# Design review: a nanobody against a DUF1893 protein

The target is a DUF1893 domain-containing protein from a Clostridiales bacterium, and the sequence used here may be just one domain of it.

Target sequence: MRDLEIATERLKQSSHSLVIAKQGRILMSRQDGGIRPLFNTLSELGEDMRGSCVADKVIGKAAAALCVLGGVKGVYTPVMSRDAKGLLADNGIIHSTTLLVPGILNKDRSDLCPLEKLTADTDDYKDIYSIVKEFLGRPI

Starting nanobody: QVQLQESGGGLVQPGGSLRLSCAASGDISGILLMGWYRQSPGKQRELVATIDDDDFTFHVYSVKGRFTISRENAKNAWYLQMNSLKPEDTGVYYCHALLIDFSSSWGQGTQVTVSS

Folding the sequences together gives this model.
């Protein structure tokens, strides 16, 4: 998949945390960490996100749900959670990872990251979207 | 299934204003994001603005400060207020809904013509 290769190579060769490619071109790249850049993509690309490929430094359940909502066709990440893999697979999204983990940990590896805990009990995409909005303290 | 109907297009002089309306019907409970898109003759359709269910908005750079997307929940209606219109804003304007099941719904379009 050419767009997935393009996004993946850009992510690997740079300090970017998010790269989105479609039709042989990079639509968006960001250096900011966390889920905020991917969340903002839904509004900033709109329908242009559909059929794109996403490369992101870490993809947990919430990030996978956002990819599903955006109509993404392919995903790469160095670190993917098992729940994320399940959501992507259930929605027919091509996915590739370097490391599959039970859940995304916080920085000091003492616990699950907050967003993994907040989304633990739901696979409903509308619920997950609302959880991410609240987590980000909308509108920033 | 969601049906969208645009209205409010027309002919206007440069510097003028129009307000586009989009009425939604059907199973609207699954709408995640509403948007306005436009298509100029001979060009690809392009995003203009989006609004989500918490009234968070995004406007593309070329219209920021001139156009405002909004909604009226009581009427299941969304609007695009277009001020300081320019000839390059000419095109067919479409309302778009992104649904929670990944599907898109489009209106039929309304023509906006900005001409001296």
């Amino acid at each position: 998949m050419r767009d997935l290769e393009i996004a993946t190579e850009r992510l690997k060769q740079s300090s970017h945390s998010l790269v989105i490619a479609k039709q042989g071109r990079i639509l968006m790249s960001r250096q900011d960490g966390g889920i905020r850049p991917l969340f903002n993509t839904l509004s900033e690309l709109g329908e242009d996100m559909r059929g794109s490929c996403v490369a992101d430094k870490v993809i947990g359940k919430a990030a996978a749900a956002l990819c599903v909502l955006g109509g993404v066709k392919g995903v790469y990440t160095p670190v993917m959670s098992r729940d994320a893999k399940g959501l992507l697979a259930d929605n027919g999204i091509i996915h590739s990872t370097t490391l599959l983990v039970p859940g995304i940990l916080n920085k000091d590896r003492s616990d699950l990251c907050p967003l993994e805990k907040l989304t633990a009990d739901t696979d409903d995409y509308k619920d997950i979207y609302s959880i991410v909005k609240e987590f980000l303290g909308r509108p920033i | 299934q969601v049906q969208l109907q645009e209205s409010g297009g027309g002919l206007v002089q440069p510097g003028g204003s129009l307000r586009l309306s989009c009425a939604a019907s059907g199973d609207i409970s699954g709408i995640l994001l509403m948007g306005w898109y436009r298509q100029s003759p001979g060009k690809q359709r392009e995003l203009v603005a989006t609004i989500d269910d918490d009234d968070f908005t995004f406007h593309v750079y070329s219209v920021k400060g001139r156009f405002t997307i909004s909604r009226e929940n009581a009427k299941n209606a969304w609007y695009l207020q277009m001020n300081s219109l320019k000839p390059e804003d000419t095109g067919v304007y479409y309302c778009h809904a992104l649904l929670i099941d990944f599907s898109s719904s489009w209106g039929q379009g309304t023509q906006v013509t900005v001409s001296s």

The site is mostly helical. It combines polar target residues (Ser43, Glu44, Glu47 and Arg50), a hydrophobic patch (Leu69, Tyr125 and Tyr129) and a basic pair (Lys133 and Arg138). Numbering runs sequentially along each chain and follows no antibody scheme. Structures and changes in binding alike are computer predictions, not laboratory measurements.

## 1. L32G

Binder Leu32, in CDR1, rests against target Leu69 and Tyr129, and L32G removes its side chain. Predicted affinity decreases sharply, so leucine stays. The mutant cannot be placed reliably on the target. Lost hydrophobic contact and a more flexible loop are both plausible causes.

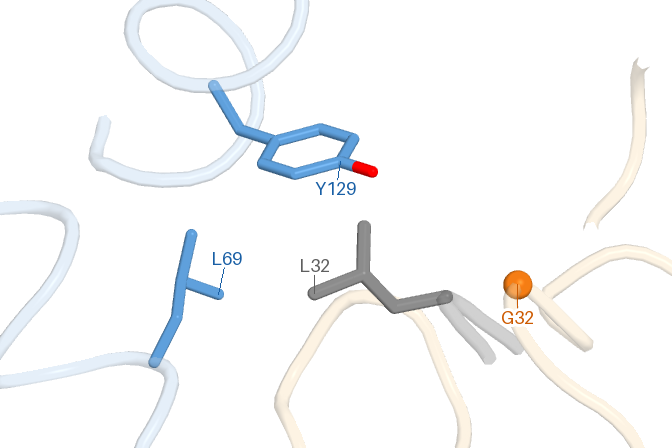
L32G beside target Leu69 and Tyr129, with the old side chain in gray, the new residue in orange and target residues in blue. In every panel, a dashed line is a polar contact in that particular model; the text counts only contacts that most of the models share.

## 2. D54W

In CDR2, Asp54 forms a salt bridge with target Lys133. With tryptophan in its place, the mutant scores below the starting design and is set aside. Its binding geometry is uncertain, but a bulky, neutral ring probably suits this basic patch less well than a small carboxylate.

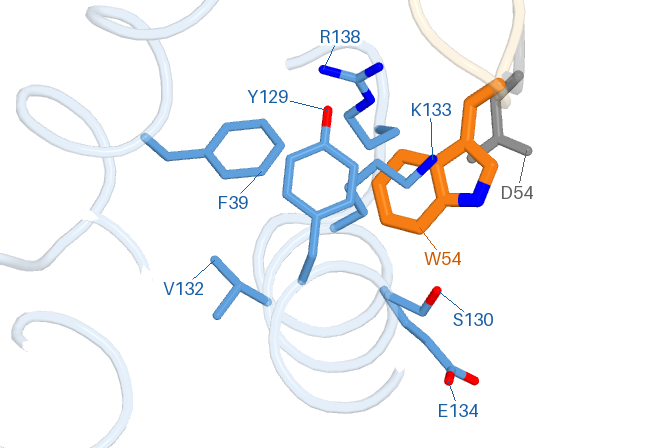
D54W laid onto the earlier design's pose, near target residues including Tyr129, Lys133 and Arg138.

## 3. L32I

L32I moves the branch point of the CDR1 side chain that meets target Leu69 and Tyr129. Predicted affinity is much higher, and this becomes the best design so far.

Ile32 keeps the contact with target Tyr129, which binder Ile100 now also meets in place of target Tyr125. Binder Leu33 and Thr50 settle against target Ser43, while binder Ser104 loses its hydrogen bonds to target Glu47 and Arg50. Since Ile32 gains no partner itself, the benefit may come from how it seats the surrounding loops.

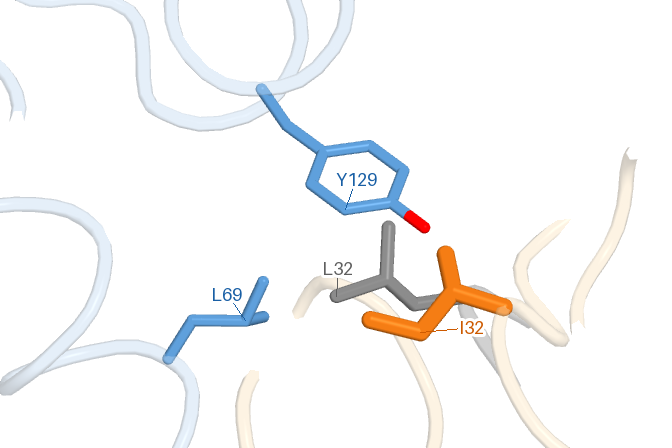
L32I with target Leu69 and Tyr129.

## 4. F56L

With L32I carried forward, CDR2's Phe56 lies against target Ser43 and Arg138. Exchanging it for leucine is predicted to destabilize the complex greatly, and the edit is dropped. Leu56 finds no lasting partner, and binder Ile100 loses contact with target Leu69. The ring's reach and flat face are probably what let it lie along the arginine.

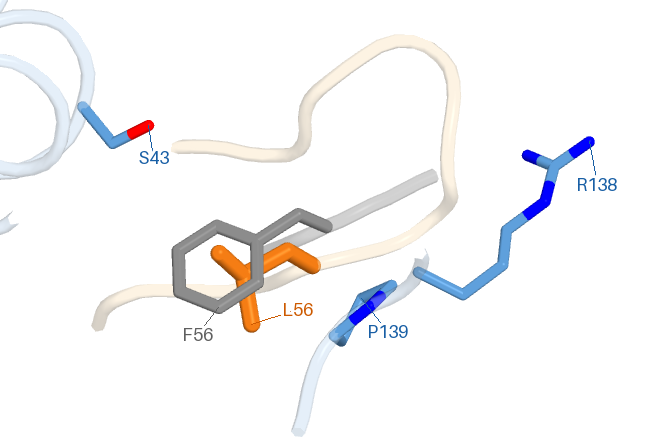
F56L with target Ser43, Arg138 and Pro139.

## 5. L33P

Proline replaces Leu33, a CDR1 residue in contact with target Ser43. Predicted affinity is lower than for the best design so far, which keeps its leucine.

Pro33 still meets target Ser43, and binder Thr50, Leu98 and Phe102 gain contacts with target Glu44, Gly46 and Gly70, respectively. However, binder Thr50 and Phe58 no longer pack against Ser43, and binder His96 loses its hydrogen bond to target Glu47. Proline's constrained backbone may shift the interface at a net cost.

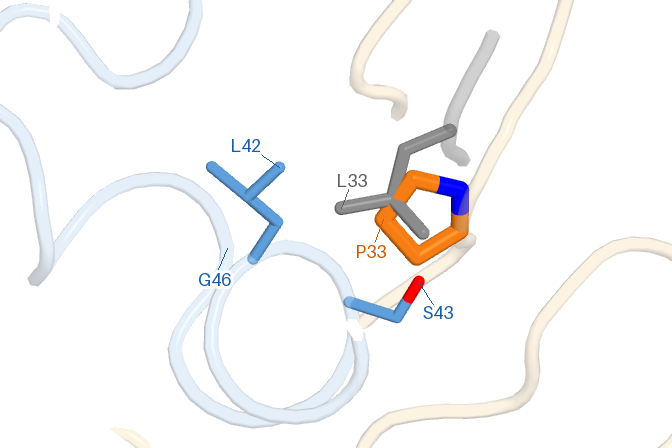
L33P with target Leu42, Ser43 and Gly46.

## 6. D54Y

In the best design so far, binder Asp54 forms salt bridges with target Lys133 and Arg138 and touches Pro139. The tyrosine mutant scores far below that design and is not kept. Tyr54 leans on both basic residues without pairing with their charges, and binder Ile100 leaves target Leu69. Together with D54W, this suggests that aromatic bulk cannot replace negative charge here.

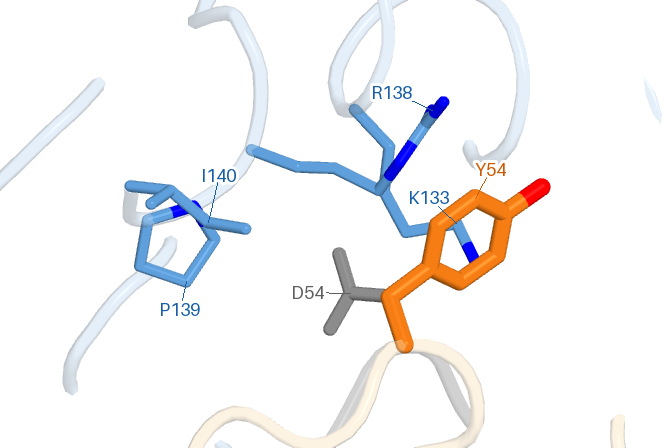
D54Y with target Lys133, Arg138, Pro139 and Ile140.

## 7. D53N

Neighboring Asp53 in CDR2 also makes a salt bridge with target Lys133, and D53N swaps its carboxylate for an amide. Predicted affinity decreases, so aspartate remains. Asn53 only grazes the lysine. Because the two side chains are nearly the same shape, the lost charge is the likely cause.

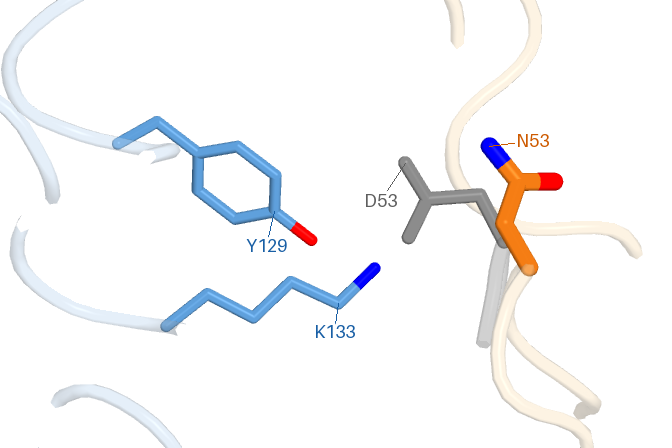
D53N with target Tyr129 and Lys133.

## 8. S104K

Ser104, in CDR3, now makes only marginal contact with target Glu47 and Arg50. Lysine here gives a much lower predicted affinity and is discarded. No dependable pose emerges to explain why. Although lysine could in principle pair with the glutamate, it may be too long for the space or be repelled by the arginine.

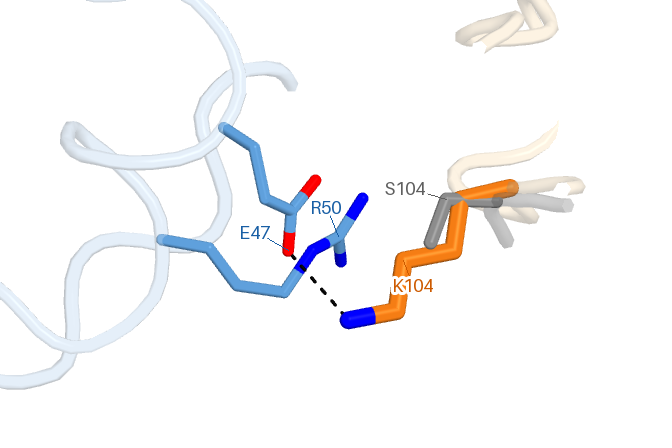
S104K with target Glu47 and Arg50.

## 9. L33T

L33T puts a small, polar side chain where binder Leu33 touches target Ser43. The mutant scores far below the best design so far, and leucine is retained. The modelled complex is too uncertain to read contacts from. Threonine is shorter and branches at the beta carbon, next to the backbone, so it may fill leucine's space poorly.

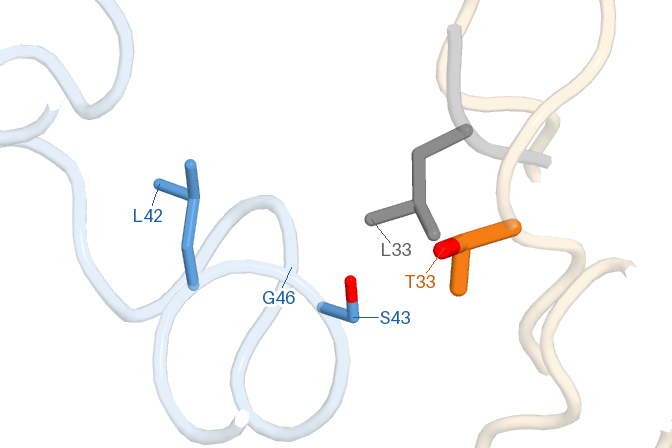
L33T with target Leu42, Ser43 and Gly46.

## 10. L98Y

CDR3's Leu98 only brushes target Arg50 and Leu69. When it becomes tyrosine, predicted affinity increases greatly, making L32I+L98Y the best design so far.

The Tyr98 ring sits against target Leu42 and Arg50, and the residue hydrogen-bonds to the backbone of target Leu69 and Gly70. Binder Leu33 now reaches target Leu42 as well, and the backbone of binder Ile100 gains a hydrogen bond to target Tyr125. Tyrosine appears to fill an underused space that offers both a surface for its ring and polar partners for its hydroxyl.

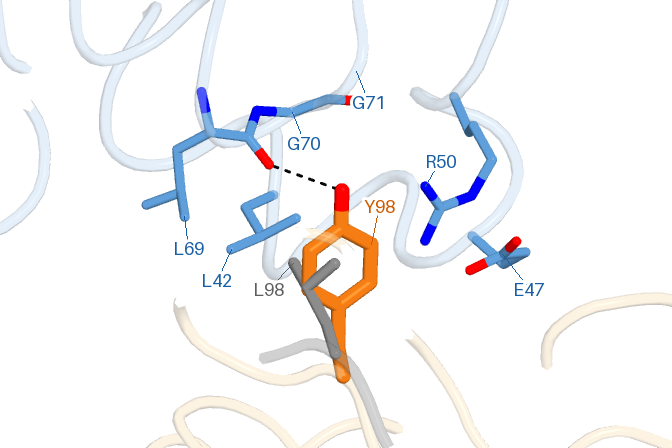
L98Y among target residues including Leu42, Arg50, Leu69 and Gly70.

## 11. D101M

Asp101, in CDR3, sits at the fringe of target Tyr125 and Lys126. Methionine at this position is predicted to destabilize the complex severely and is not adopted. The mutant has no trustworthy pose, and aspartate's faint contacts do not explain so large an effect.

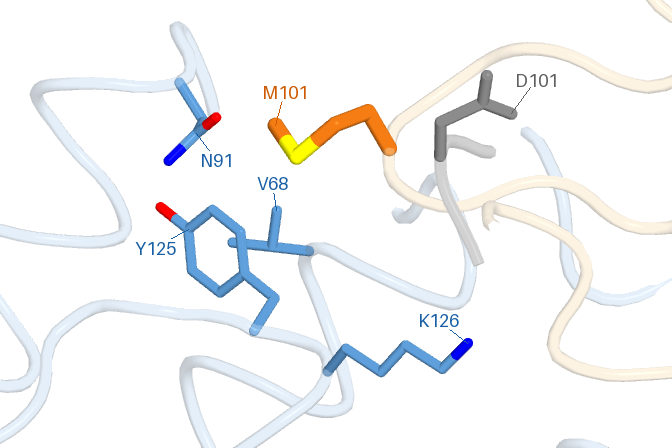
D101M with target Val68, Asn91, Tyr125 and Lys126.

## 12. F58N

F58N replaces the CDR2 ring that covers target Ser43 and Glu44 with a small amide. Predicted affinity is lower, so phenylalanine stays. Asn58 touches the same residues, while binder Asp52 gains a salt bridge with target Arg138 and binder Asp54 meets target Pro139. These gains do not account for the decline, which may reflect the smaller surface that asparagine buries.

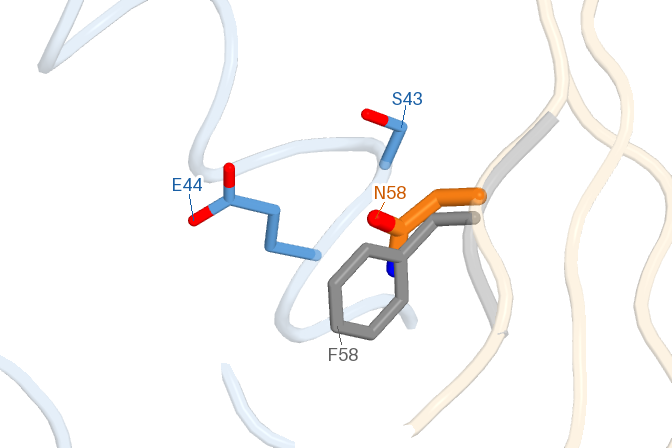
F58N with target Ser43 and Glu44.

## 13. I100L

Ile100, in CDR3, lies against target Lys126 and Tyr129, and its backbone hydrogen-bonds to target Tyr125. Changing it to leucine leaves predicted affinity essentially unchanged, and the edit is not carried forward. Leu100 preserves all these contacts, which suggests that the exact branching matters little here.

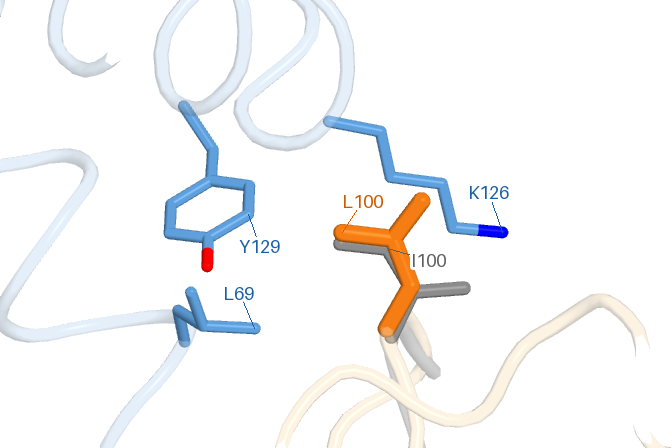
I100L with target Leu69, Lys126 and Tyr129.

## 14. D101S

Serine takes the place of binder Asp101, which lightly touches target Tyr125 and Lys126. The mutant scores about level with the best design so far, which keeps aspartate. Ser101 makes the same slight contacts. The charge therefore seems dispensable, and methionine's penalty more likely reflects its length or hydrophobicity.

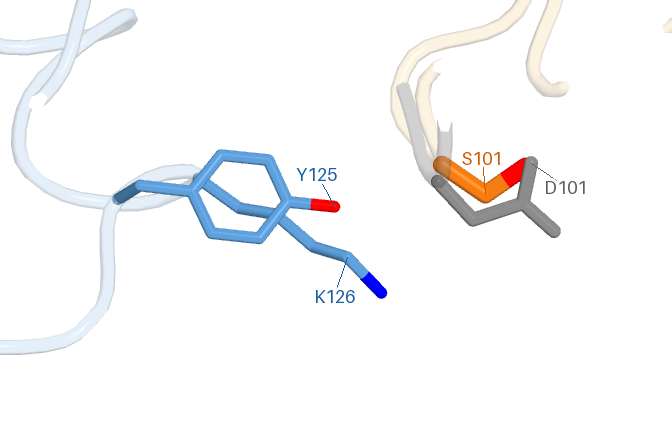
D101S with target Tyr125 and Lys126.

## 15. L33V

Binder Leu33 now contacts both Leu42 and Ser43 of the target, and L33V shortens it while keeping it nonpolar. Predicted affinity decreases steeply, and the edit is rejected.

Val33 only skims target Leu42, Ser43 and Gly46. Binder Thr50 and Asp52 gain hydrogen bonds, but binder Tyr37, Leu47 and Phe58 lose their packing against target Glu47, Leu45 and Ser43, respectively. Valine and threonine both cost a great deal, which points to their short, beta-branched shape more than to polarity.

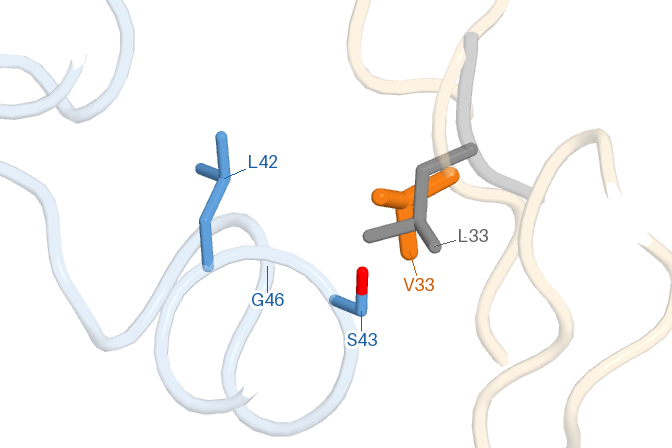
L33V with target Leu42, Ser43 and Gly46.

## 16. F102G

Phe102, in CDR3, rests its ring on target Val68, Leu69 and Tyr125, while its backbone hydrogen-bonds to target Arg50. F102G removes the ring. The edit is predicted to stabilize the complex, and L32I+L98Y+F102G becomes the best design so far.

Gly102 keeps the bond to target Arg50, and the backbone of binder Asp101 gains one to target Tyr125. Less bulk or greater backbone freedom may let the loop settle in a way that outweighs the lost packing.

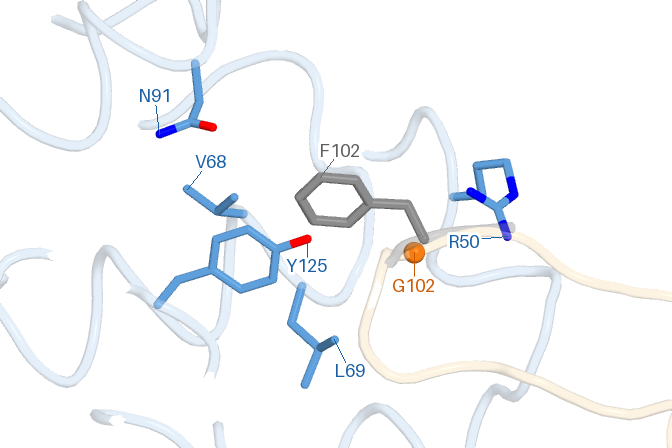
F102G among target residues including Arg50, Val68, Leu69 and Tyr125.

## 17. D101M

D101M is now made next to Gly102, in a design where the backbone of binder Asp101 hydrogen-bonds to target Tyr125. Predicted affinity is again much lower, and aspartate stays. As before, the mutant cannot be positioned with confidence. The penalty appears with either phenylalanine or glycine next door, so crowding against that ring is an unlikely explanation.

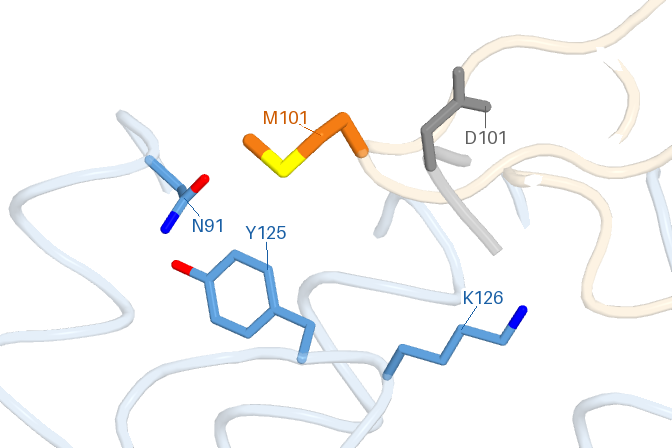
D101M with target Asn91, Tyr125 and Lys126.

## The final design and what the target favors

The best design overall is L32I+L98Y+F102G. Its predicted affinity is far higher than that of the starting nanobody, and its interface is modelled with confidence.

Final sequence: QVQLQESGGGLVQPGGSLRLSCAASGDISGIILMGWYRQSPGKQRELVATIDDDDFTFHVYSVKGRFTISRENAKNAWYLQMNSLKPEDTGVYYCHAYLIDGSSSWGQGTQVTVSS

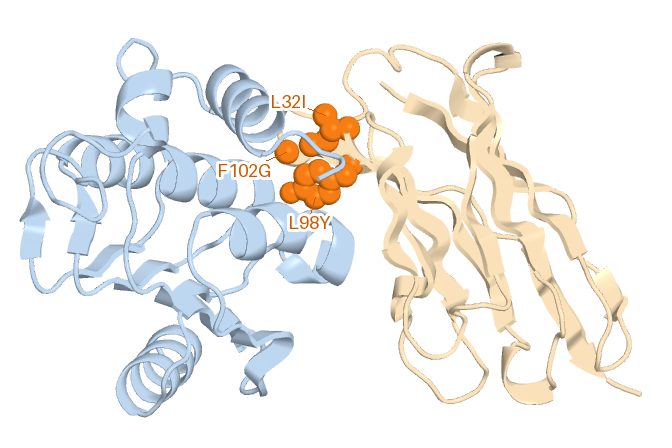
The final complex, with the target in pale blue, the binder in pale orange and the side chains that differ from the start as orange spheres.

In CDR1, the predictions favor hydrophobic side chains of particular shapes: isoleucine at 32 against target Leu69 and Tyr129, and leucine at 33 against target Leu42 and Ser43. In CDR2, they favor aspartates at 53 and 54 facing target Lys133, with aromatic rings at 56, against target Arg138, and at 58, over target Ser43 and Glu44.

In CDR3, they favor tyrosine at 98, which both packs and hydrogen-bonds to the target's backbone. Position 100 accepts isoleucine or leucine. Positions 101 and 102 bond to the target through their backbones, and do best with a small polar residue and glycine, respectively. Binder Tyr37, Leu47, Thr50, Asp52, His96 and Trp106 also make contacts in the final model, but their importance is untested.

The predictions argue against glycine at 32, proline or short beta-branched residues at 33, neutral replacements at 53 or 54, and smaller side chains at 56 or 58. They also strongly disfavor methionine at 101 and lysine at 104, so a light contact does not by itself mean that a longer side chain will help.